Scientist: The target is a Sel1 repeat family protein from Pseudomonas: MRSKFAAAAWLLSLLPLAAHAAPGDSDLAQARELLSLSQSSIKDYDLLTTQGGTDPALQTQFVNYVTFAREALPALRRSAEEGNAAGQYLLAMTLRIPSVGPSEKQEAVCDLLMRSAKQNFLPAALVGPSICQEQMAPQDMQGGLKQAIEQAPRHAAYYPMQSPAYRLCVHNQRAAFPLPELTQAEFEAEAYFELARRTKAVSRRGQEERLRYLRLAMERDCEGAKSAVAALEARLKS

The starting binder is a nanobody: QVQLVESGGGLVQAEGSLRLSCLVSGDTSGIFMAGWYRQAPGKQREFVARILYDGDTKYADSVRGRFTISKDNSKKTLYLQMGSLQPEDTAVYYCRLLGPRSYWGQGTQVTVSS

A model of the two together, with the target as the first chain:
């Protein structure tokens, strides 16, 4: 009997460590259900916009969009305060929605994106510098993003995750509206392309490094990187 | 309150260009979308273009490639650059803001002669 209890206790201590969700995961899941309803409502709203004029259905969808996003805020705040990197990212992105977050939101948004990026959450490390140029631009641009790519598998459960507004991998075009969710591989592709853009390609060594990043993006189906790879390969052969 | 005043309409020959402006005054906090609509005589008002708070744009098929919507937040102005104009583009053009409330301008006439 003593050995059976000792074996069970040992197995329980391993199981809780392996099975435990990260802090804020329960609140995050709750918030994401509401955010899904919000995104569905604004997709319907945007579709109806092309019908012209005023329409009670347009008003209903807009109110639903804002209401569901606002209802998600308490759970997002709890998730973010518990240190959840995905919660911090989604809270920041949700606060940027007009009529949802406060009018004076830039400082709070950028604090959240910095906290998320410091945890190597790849979406925040990728998106943050474009939103928070003062707060995030002077950093080691390649080191932080490289670390976030390396750490992306630790956050696998949070993907697919809300896209950046611009996607290099679709020819540097604005993403569709509402913003789609990207897989981990799609985020890695965008990040490798961004690393390539940040790599100076004056010297042969720099050109080879930029090419290495572009190829890593292409390995993840980054269509927008194909022409840059071809051009740089041709330049390196001459 | 919020007021929208369109300008830049007028008479123009086919294949010509016009730039419409919509000057916004009042409290615009929470504005989510800005857009242009048009109404030809005897027809229903139709969508032309819109721009969202994050800069995303959408165009009606009939104007895609010819018209460009843009905004200048410092001037509180929405623009519609219209190129390659055709007689079927003749209409009253309205700007619209959508946020907590929906706001419409009074309209500006665009007439394209053959």
């Amino acid at each position: 009997m003593r050995s059976k209890f000792a074996a069970a206790a040992w197995l329980l201590s391993l199981l809780p460590l392996a099975a435990h969700a990260a802090p804020g995961d329960s609140d995050l899941a709750q918030a994401r259900e509401l955010l899904s309803l919000s995104q569905s409502s604004i997709k319907d709203y945007d579709l109806l916009t092309t019908q012209g004029g005023t329409d009670p259905a347009l008003q209903t969808q807009f109110v639903n969009y804002v209401t569901f996003a606002r209802e998600a805020l308490p759970a997002l705040r709890r998730s973010a305060e518990e240190g959840n990197a995905a919660g911090q990212y989604l809270l920041a992105m949700t606060l940027r929605i007009p009529s949802v977050g406060p009018s004076e939101k830039q400082e709070a948004v950028c604090d959240l994106l910095m906290r998320s990026a410091k945890q190597n959450f790849l979406p925040a490390a990728l998106v943050g510098p474009s939103i928070c140029q003062e707060q995030m631009a002077p950093q080691d641009m390649q080191g932080g993003l490289k670390q976030a790519i390396e750490q992306a598998p630790r956050h696998a459960a949070y993907y697919p995750m809300q896209s950046p507004a611009y996607r290099l991998c679709v020819h540097n075009q604005r993403a569709a509206f509402p913003l789609p969710e990207l897989t981990q591989a799609e985020f890695e592709a965008e990040a490798y392309f961004e690393l390539a853009r940040r790599t100076k390609a004056v010297s042969r060594r720099g050109q080879e490094e930029r090419l290495r990043y572009l190829r890593l993006a292409m390995e993840r189906d980054c269509e927008g990187a194909k022409s840059a790879v071809a051009a740089l390969e041709a330049r390196l052969k001459s | 309150q919020v007021q929208l005043v369109e300008s830049g309409g007028g008479l123009v020959q086919a294949e010509g260009s016009l730039r419409l402006s919509c000057l916004v005054s009042g409290d615009t906090s929470g504005i989510f979308m800005a857009g242009w609509y048009r109404q030809a005589p005897g027809k229903q008002r139709e969508f032309v273009a819109r721009i969202l708070y994050d800069g995303d744009t959408k165009y009606a098929d009939s104007v895609r490639g010819r018209f460009t919507i843009s905004k200048d937040n410092s001037k509180k102005t929405l623009y519609l650059q219209m190129g390659s104009l055709q007689p079927e583009d003749t209409a009253v053009y309205y700007c619209r803001l959508l946020g907590p409330r929906s706001y419409w301008g009074q309209g500006t006439q665009v007439t394209v002669s053959s």

Where do they meet?

Colleague: On a patch of target helices and loops. Numbering runs sequentially along each chain, not by an antibody scheme. Binder F32 sits among target I42, Y45, F62, Y65 and F177, while binder R50 and K58 form salt bridges with target D46. Every structure here, and every gain, loss or tie, is computed rather than measured.

Scientist: True or false: M33R+Y53W+G55D makes the nanobody a weaker binder.

Colleague: True, it is predicted to be far weaker. Originally, M33 in CDR1 rests against target Y45 and T49, while in CDR2, Y53 meets target P98 and G55 grazes target R174. The variant cannot be placed reliably, so the responsible mutation is unclear.

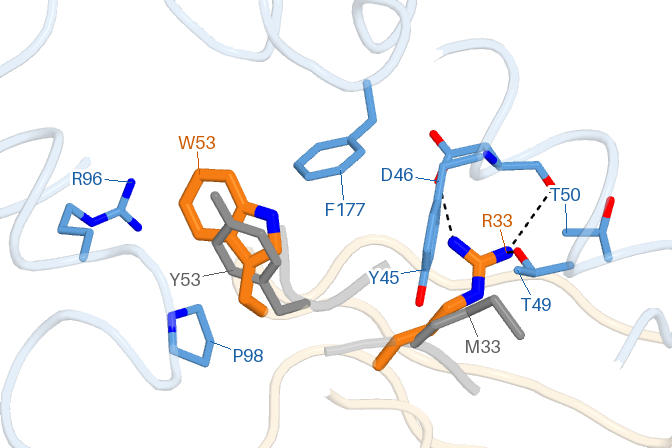
Y53W and M33R near target Y45, D46 and P98, with old side chains gray, new ones orange and target residues blue. These views use one predicted model apiece and draw its polar contacts as dashes; the description keeps to bonds found in a majority of the models.

Scientist: How does M33I+G55L alter the interaction?

Colleague: The predicted interaction is diminished, and the new geometry is uncertain. Branched isoleucine may fit target Y45 and T49 less well than flexible methionine, or leucine may crowd the space near target R174.

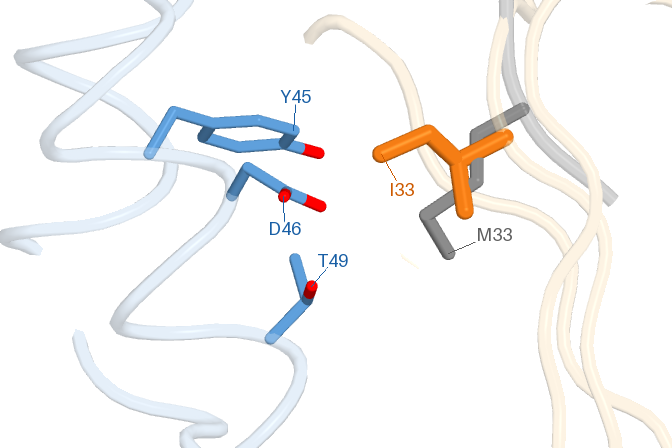
M33I beside target Y45, D46 and T49.

Scientist: If Y53H+G55F were made, would binding suffer?

Colleague: Yes, predicted binding suffers greatly, and no dependable complex emerges. Histidine offers target P98 a smaller, more polar ring. Binder G55 is again replaced, suggesting its small size or flexibility matters, though none of these steps isolates it.

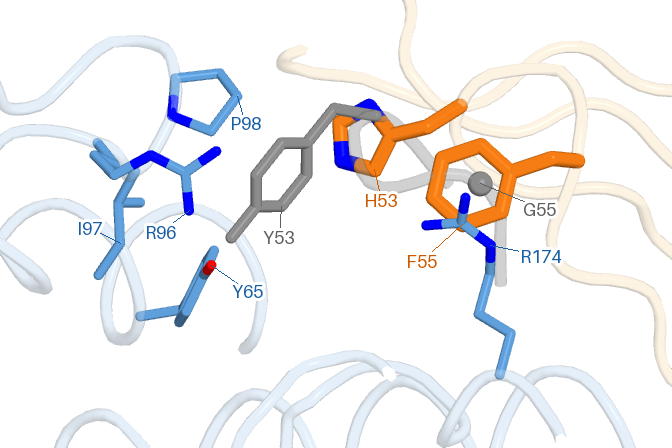
Y53H and G55F with target R96, I97, P98 and R174.

Scientist: True or false: L52I+G99D weakens binding.

Colleague: False; predicted binding barely shifts, so the start remains the working design. Isoleucine keeps leucine's hydrophobic contact with target F177. In CDR3, the aspartate only brushes target F62, as glycine does, along with target S99, while binder L98 gains contact with that same F62.

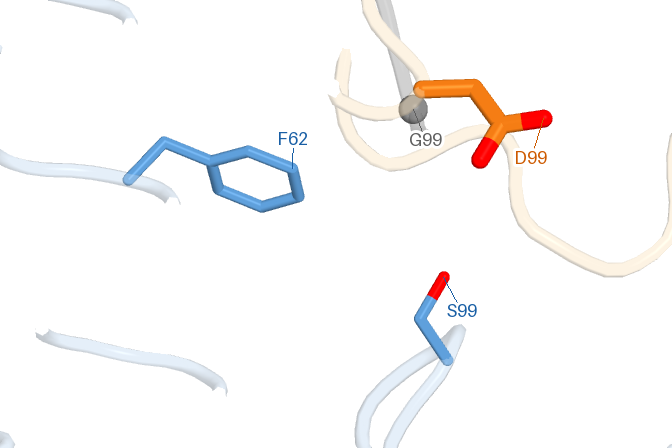
G99D near target F62 and S99.

Scientist: What does G30P+L52P+D54R do to the interaction?

Colleague: It is greatly diminished in the prediction. Beforehand, binder G30 makes a backbone hydrogen bond to target S99, L52 leans on target F177, and D54 skims target R174. The new arrangement is unresolved, but prolines could distort both loops, and arginine could repel R174.

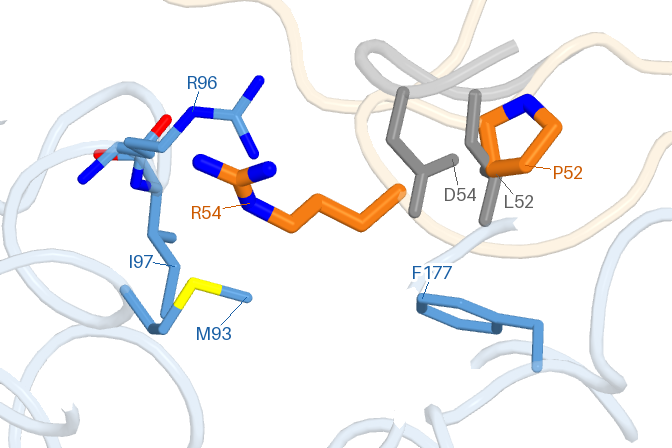
D54R and L52P overlaid on the earlier pose, with target M93, R96, I97 and F177.

Scientist: Would binding suffer with I31F+Y53L?

Colleague: Yes, it is expected to. Binder I31 lightly touches target P98, and binder Y53 lies against it. The variant has no trustworthy placement, but aromatic rings stack well on proline, so losing the tyrosine may contribute.

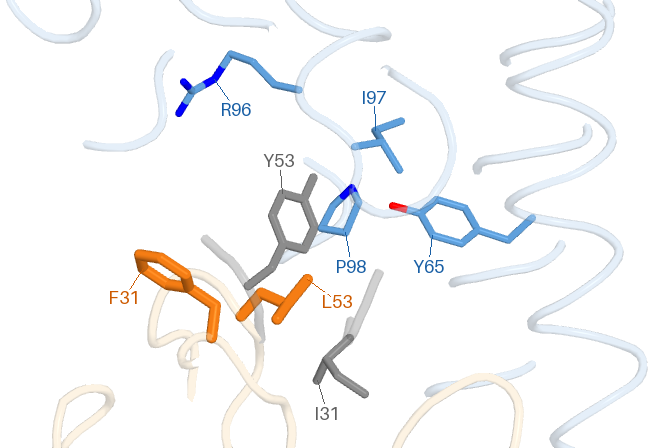
Y53L and I31F near target Y65, R96, I97 and P98.

Scientist: True or false: R50G+L52R+L98K weakens binding.

Colleague: True, the computed loss is large. Glycine cannot keep binder R50's salt bridge to target D46, and positive charges replace the leucines against target F177 and Y45. Any of these could hurt, and the resulting contacts are uncertain.

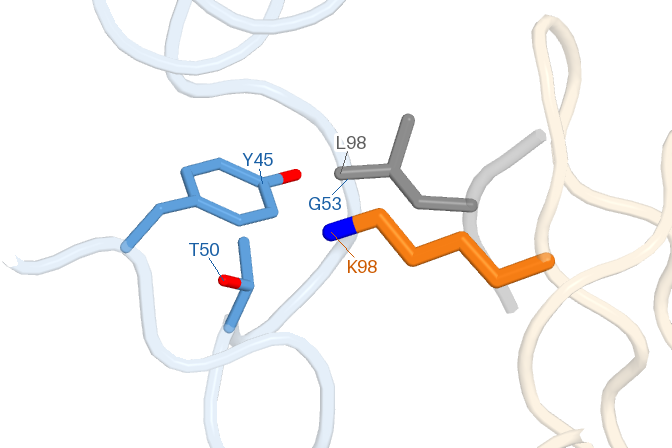
L98K with target Y45, T50 and G53.

Scientist: How does F32L+L52I alter the interaction?

Colleague: The predicted interaction is enhanced, and this becomes the working design. Binder L32 keeps target I42, Y45, F62 and Y65 but lets go of F177, which binder I52 still touches. Binder M33 gains contact with target D46, while K58 loses target T50. Since L52I also appears in an earlier tie, F32L may be the contributor, but it is not isolated and the contacts offer no clear reason.

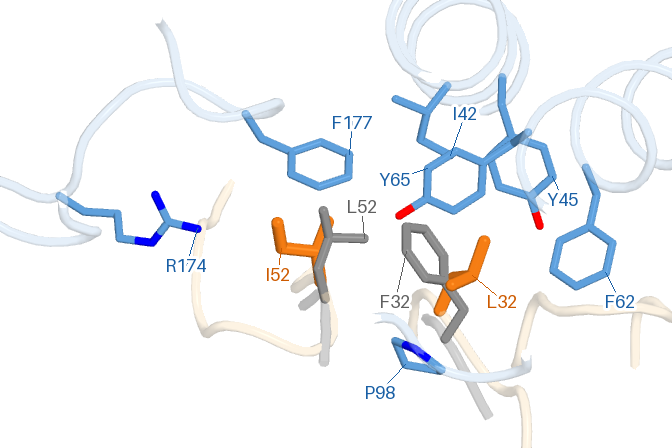
F32L and L52I among target I42, Y45, F62, Y65 and F177.

Scientist: If D54S were made, would binding suffer?

Colleague: Yes, severely, according to the prediction. In the working design, D54 now forms a salt bridge with target R174. Neutral serine cannot replace that charge pairing, which may explain why the variant finds no convincing fit.

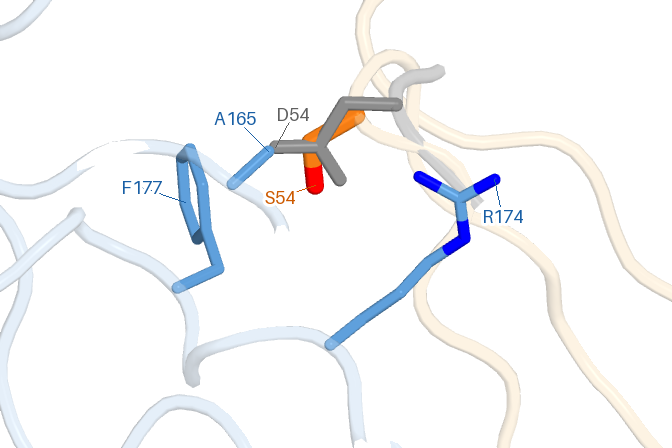
D54S beside target A165, R174 and F177.

Scientist: True or false: D54S+P100D weakens binding.

Colleague: True, it is modelled as far weaker, with no reliable placement. Besides removing that bridge, this puts a charge where CDR3's P100 rests on target F62. D54S alone is already costly, so P100D's share is unknown.

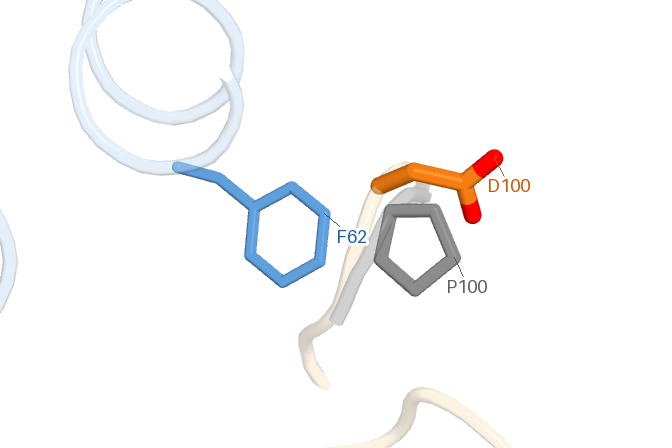
P100D overlaid on the earlier pose, beside target F62.

Scientist: What does P100T alone do to the interaction?

Colleague: The computed interaction is sharply diminished. Threonine trades proline's contact with target F62 for target V63 and V66 and a backbone hydrogen bond to target Q59. The binder shifts, gaining contacts with target Y45 and G52 but losing others, including its K58 salt bridge to target D46. Proline's rigid ring may hold CDR3 in a shape that suits the wider interface.

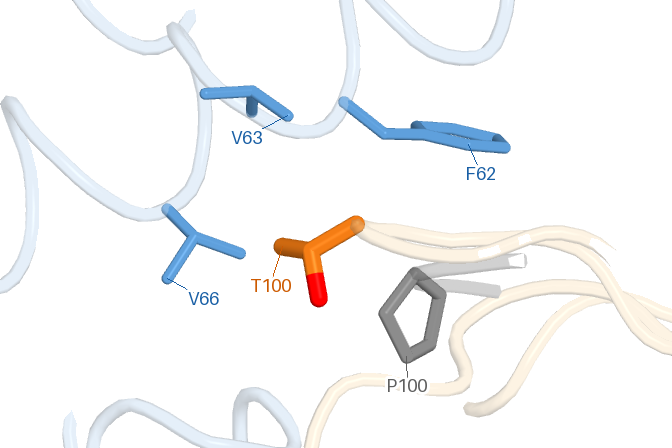
P100T with target F62, V63 and V66.

Scientist: Would binding suffer with P100F?

Colleague: Yes, predicted binding falls steeply. Phenylalanine could in principle stack on target F62 in proline's place, yet no clear binding mode emerges. Hydrophobicity alone seems insufficient here.

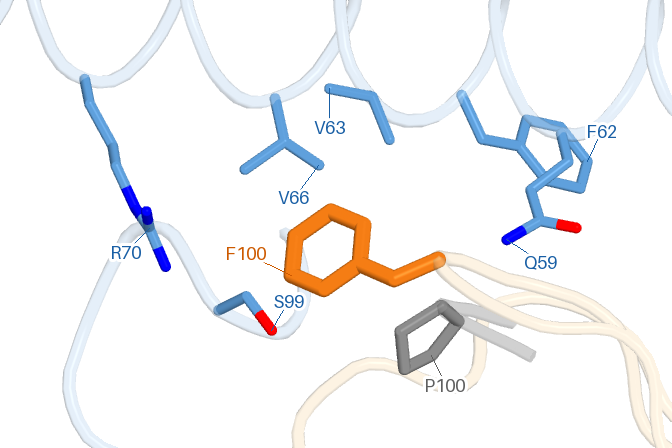
P100F near target Q59, F62, V63 and V66.

Scientist: True or false: L32F+Y53W+D56I weakens binding.

Colleague: False, it is predicted to bind more strongly, and all three mutations carry forward. Restored F32 regains target F177 but loses Y45. Where binder Y53 touches target P98 and F177, the broader tryptophan spans target R96, I97 and P98. Binder position 56 switches from target R174 and F177 to F177 and L179, a hydrophobic pair suited to isoleucine. Binder G30's hydrogen bond to target S99 also returns. This step cannot divide the credit, but it shows that Y53W, part of an earlier loss, can belong to a gain.

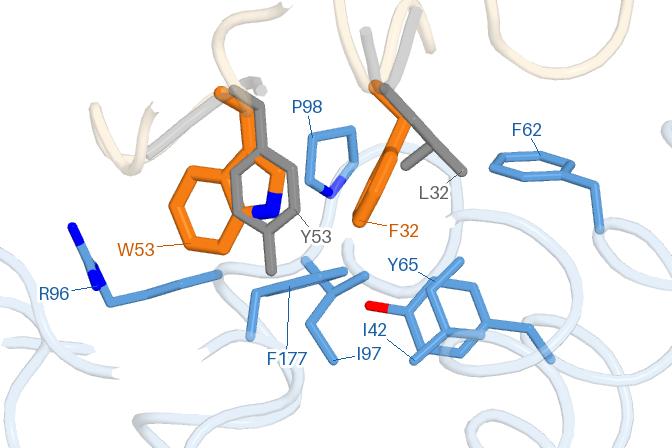
L32F and Y53W with target F62, Y65, R96, I97, P98 and F177.

Scientist: How does S102T alter the interaction?

Colleague: The modelled interaction is enhanced, and T102 joins the working design. Serine and threonine at this CDR3 position both merely graze target D55, so the contacts do not explain the gain.

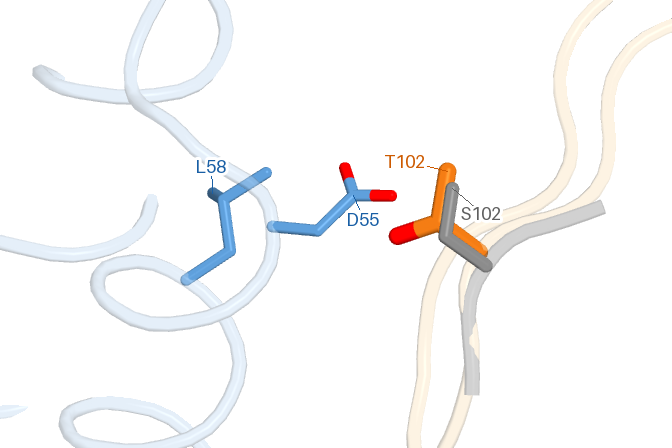
S102T near target D55 and L58.

Scientist: If W53V+T57H+P100L were made, would binding suffer?

Colleague: Yes, a large loss is predicted. Valine keeps only target P98 from tryptophan's patch, and histidine loses threonine's faint touch on target N172 and Q173. Leucine retains target F62 and adds target S99 and a backbone hydrogen bond to Q59, but the binder shifts, and its I56 leaves target A165. Both the smaller side chain at 53 and the missing proline are plausible causes.

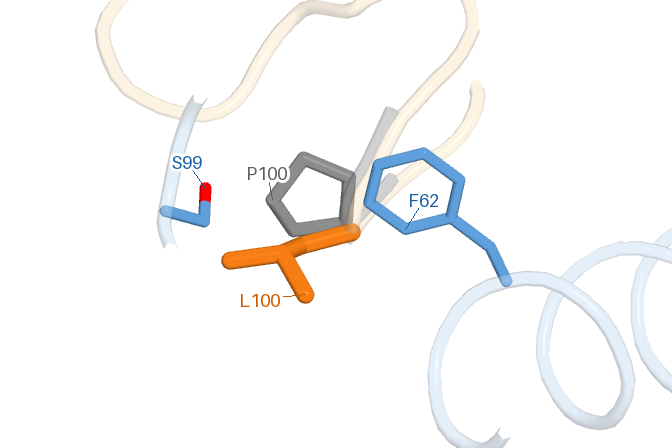
P100L beside target F62 and S99.

Scientist: True or false: I52V+T102I weakens binding.

Colleague: False; computed binding hardly moves, and the working design stays. Valine still reaches target F177. Isoleucine turns a glancing contact into packing against target D55 and L58, and binder L98 also reaches L58. However, binder G99 loses its backbone hydrogen bond to target Y45, perhaps offsetting those gains.

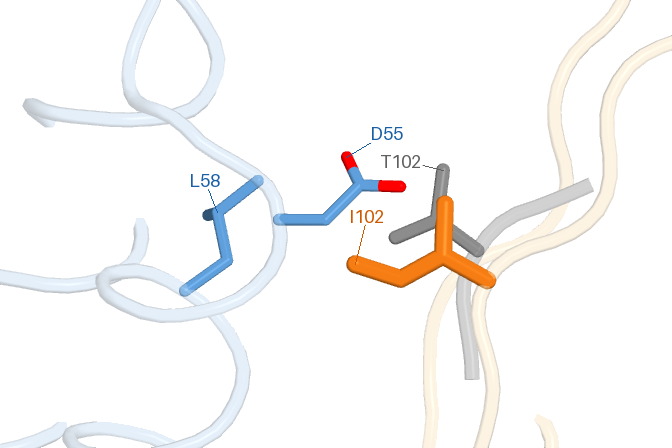
T102I with target D55 and L58.

Scientist: What does I56D do to the interaction?

Colleague: The predicted interaction is diminished, so I56 stays. Isoleucine covers target A165, F177 and L179, whereas aspartate keeps only F177. Binder D54 trades target A165 for its salt bridge to R174, and binder G99 loses its hydrogen bond to target Y45. This single reversal supports isoleucine's contribution, probably because a charged side chain suits that nonpolar patch poorly.

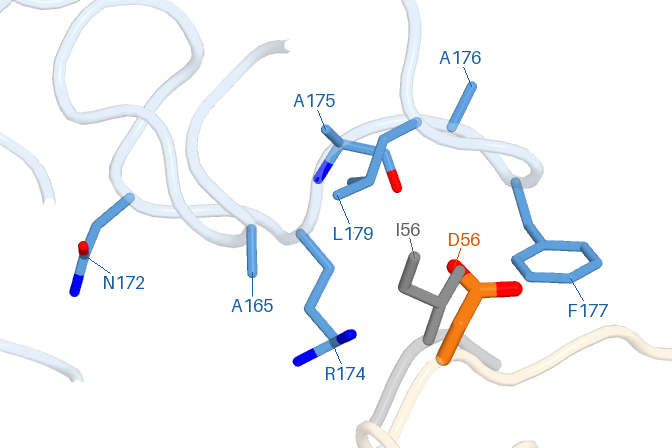
I56D among target A165, R174, F177 and L179.

Scientist: Which design comes out best overall?

Colleague: The one carrying L52I+Y53W+D56I+S102T, predicted to bind far better than the start: QVQLVESGGGLVQAEGSLRLSCLVSGDTSGIFMAGWYRQAPGKQREFVARIIWDGITKYADSVRGRFTISKDNSKKTLYLQMGSLQPEDTAVYYCRLLGPRTYWGQGTQVTVSS

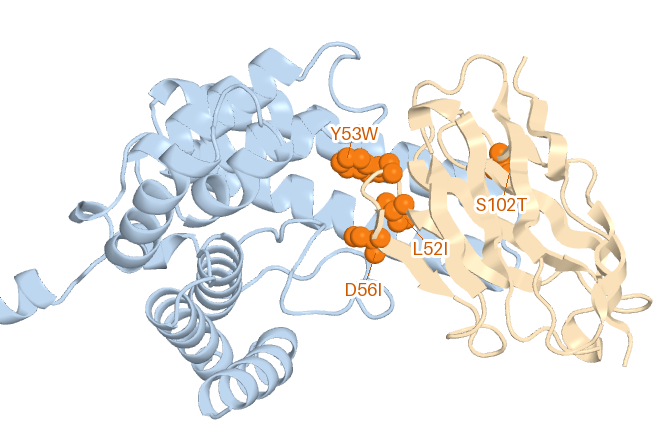
The final complex, with the target pale blue, the binder pale orange and side chains that differ from the start as orange spheres.

Scientist: So what does this target want from a binder?

Colleague: The predictions favor hydrophobic packing supported by salt bridges. Binder position 32 suits phenylalanine or leucine against target I42, F62 and Y65, while binder M33 and L98 cover target Y45 and T49. In CDR2, they favor an aliphatic residue at 52 against target F177, a large aromatic at 53 over target R96 through P98, and isoleucine at 56 against target A165, F177 and L179. Binder R50 and K58 pair with target D46, and the binder's own R96 pairs with target D55. In CDR3, they favor proline at 100 against target F62, and threonine over serine at 102.

The clearest things to avoid in the binder are replacing P100, swapping D54 for serine, and putting aspartate at 56. Enlarging G55 also looks risky, though that evidence comes only from combined mutations.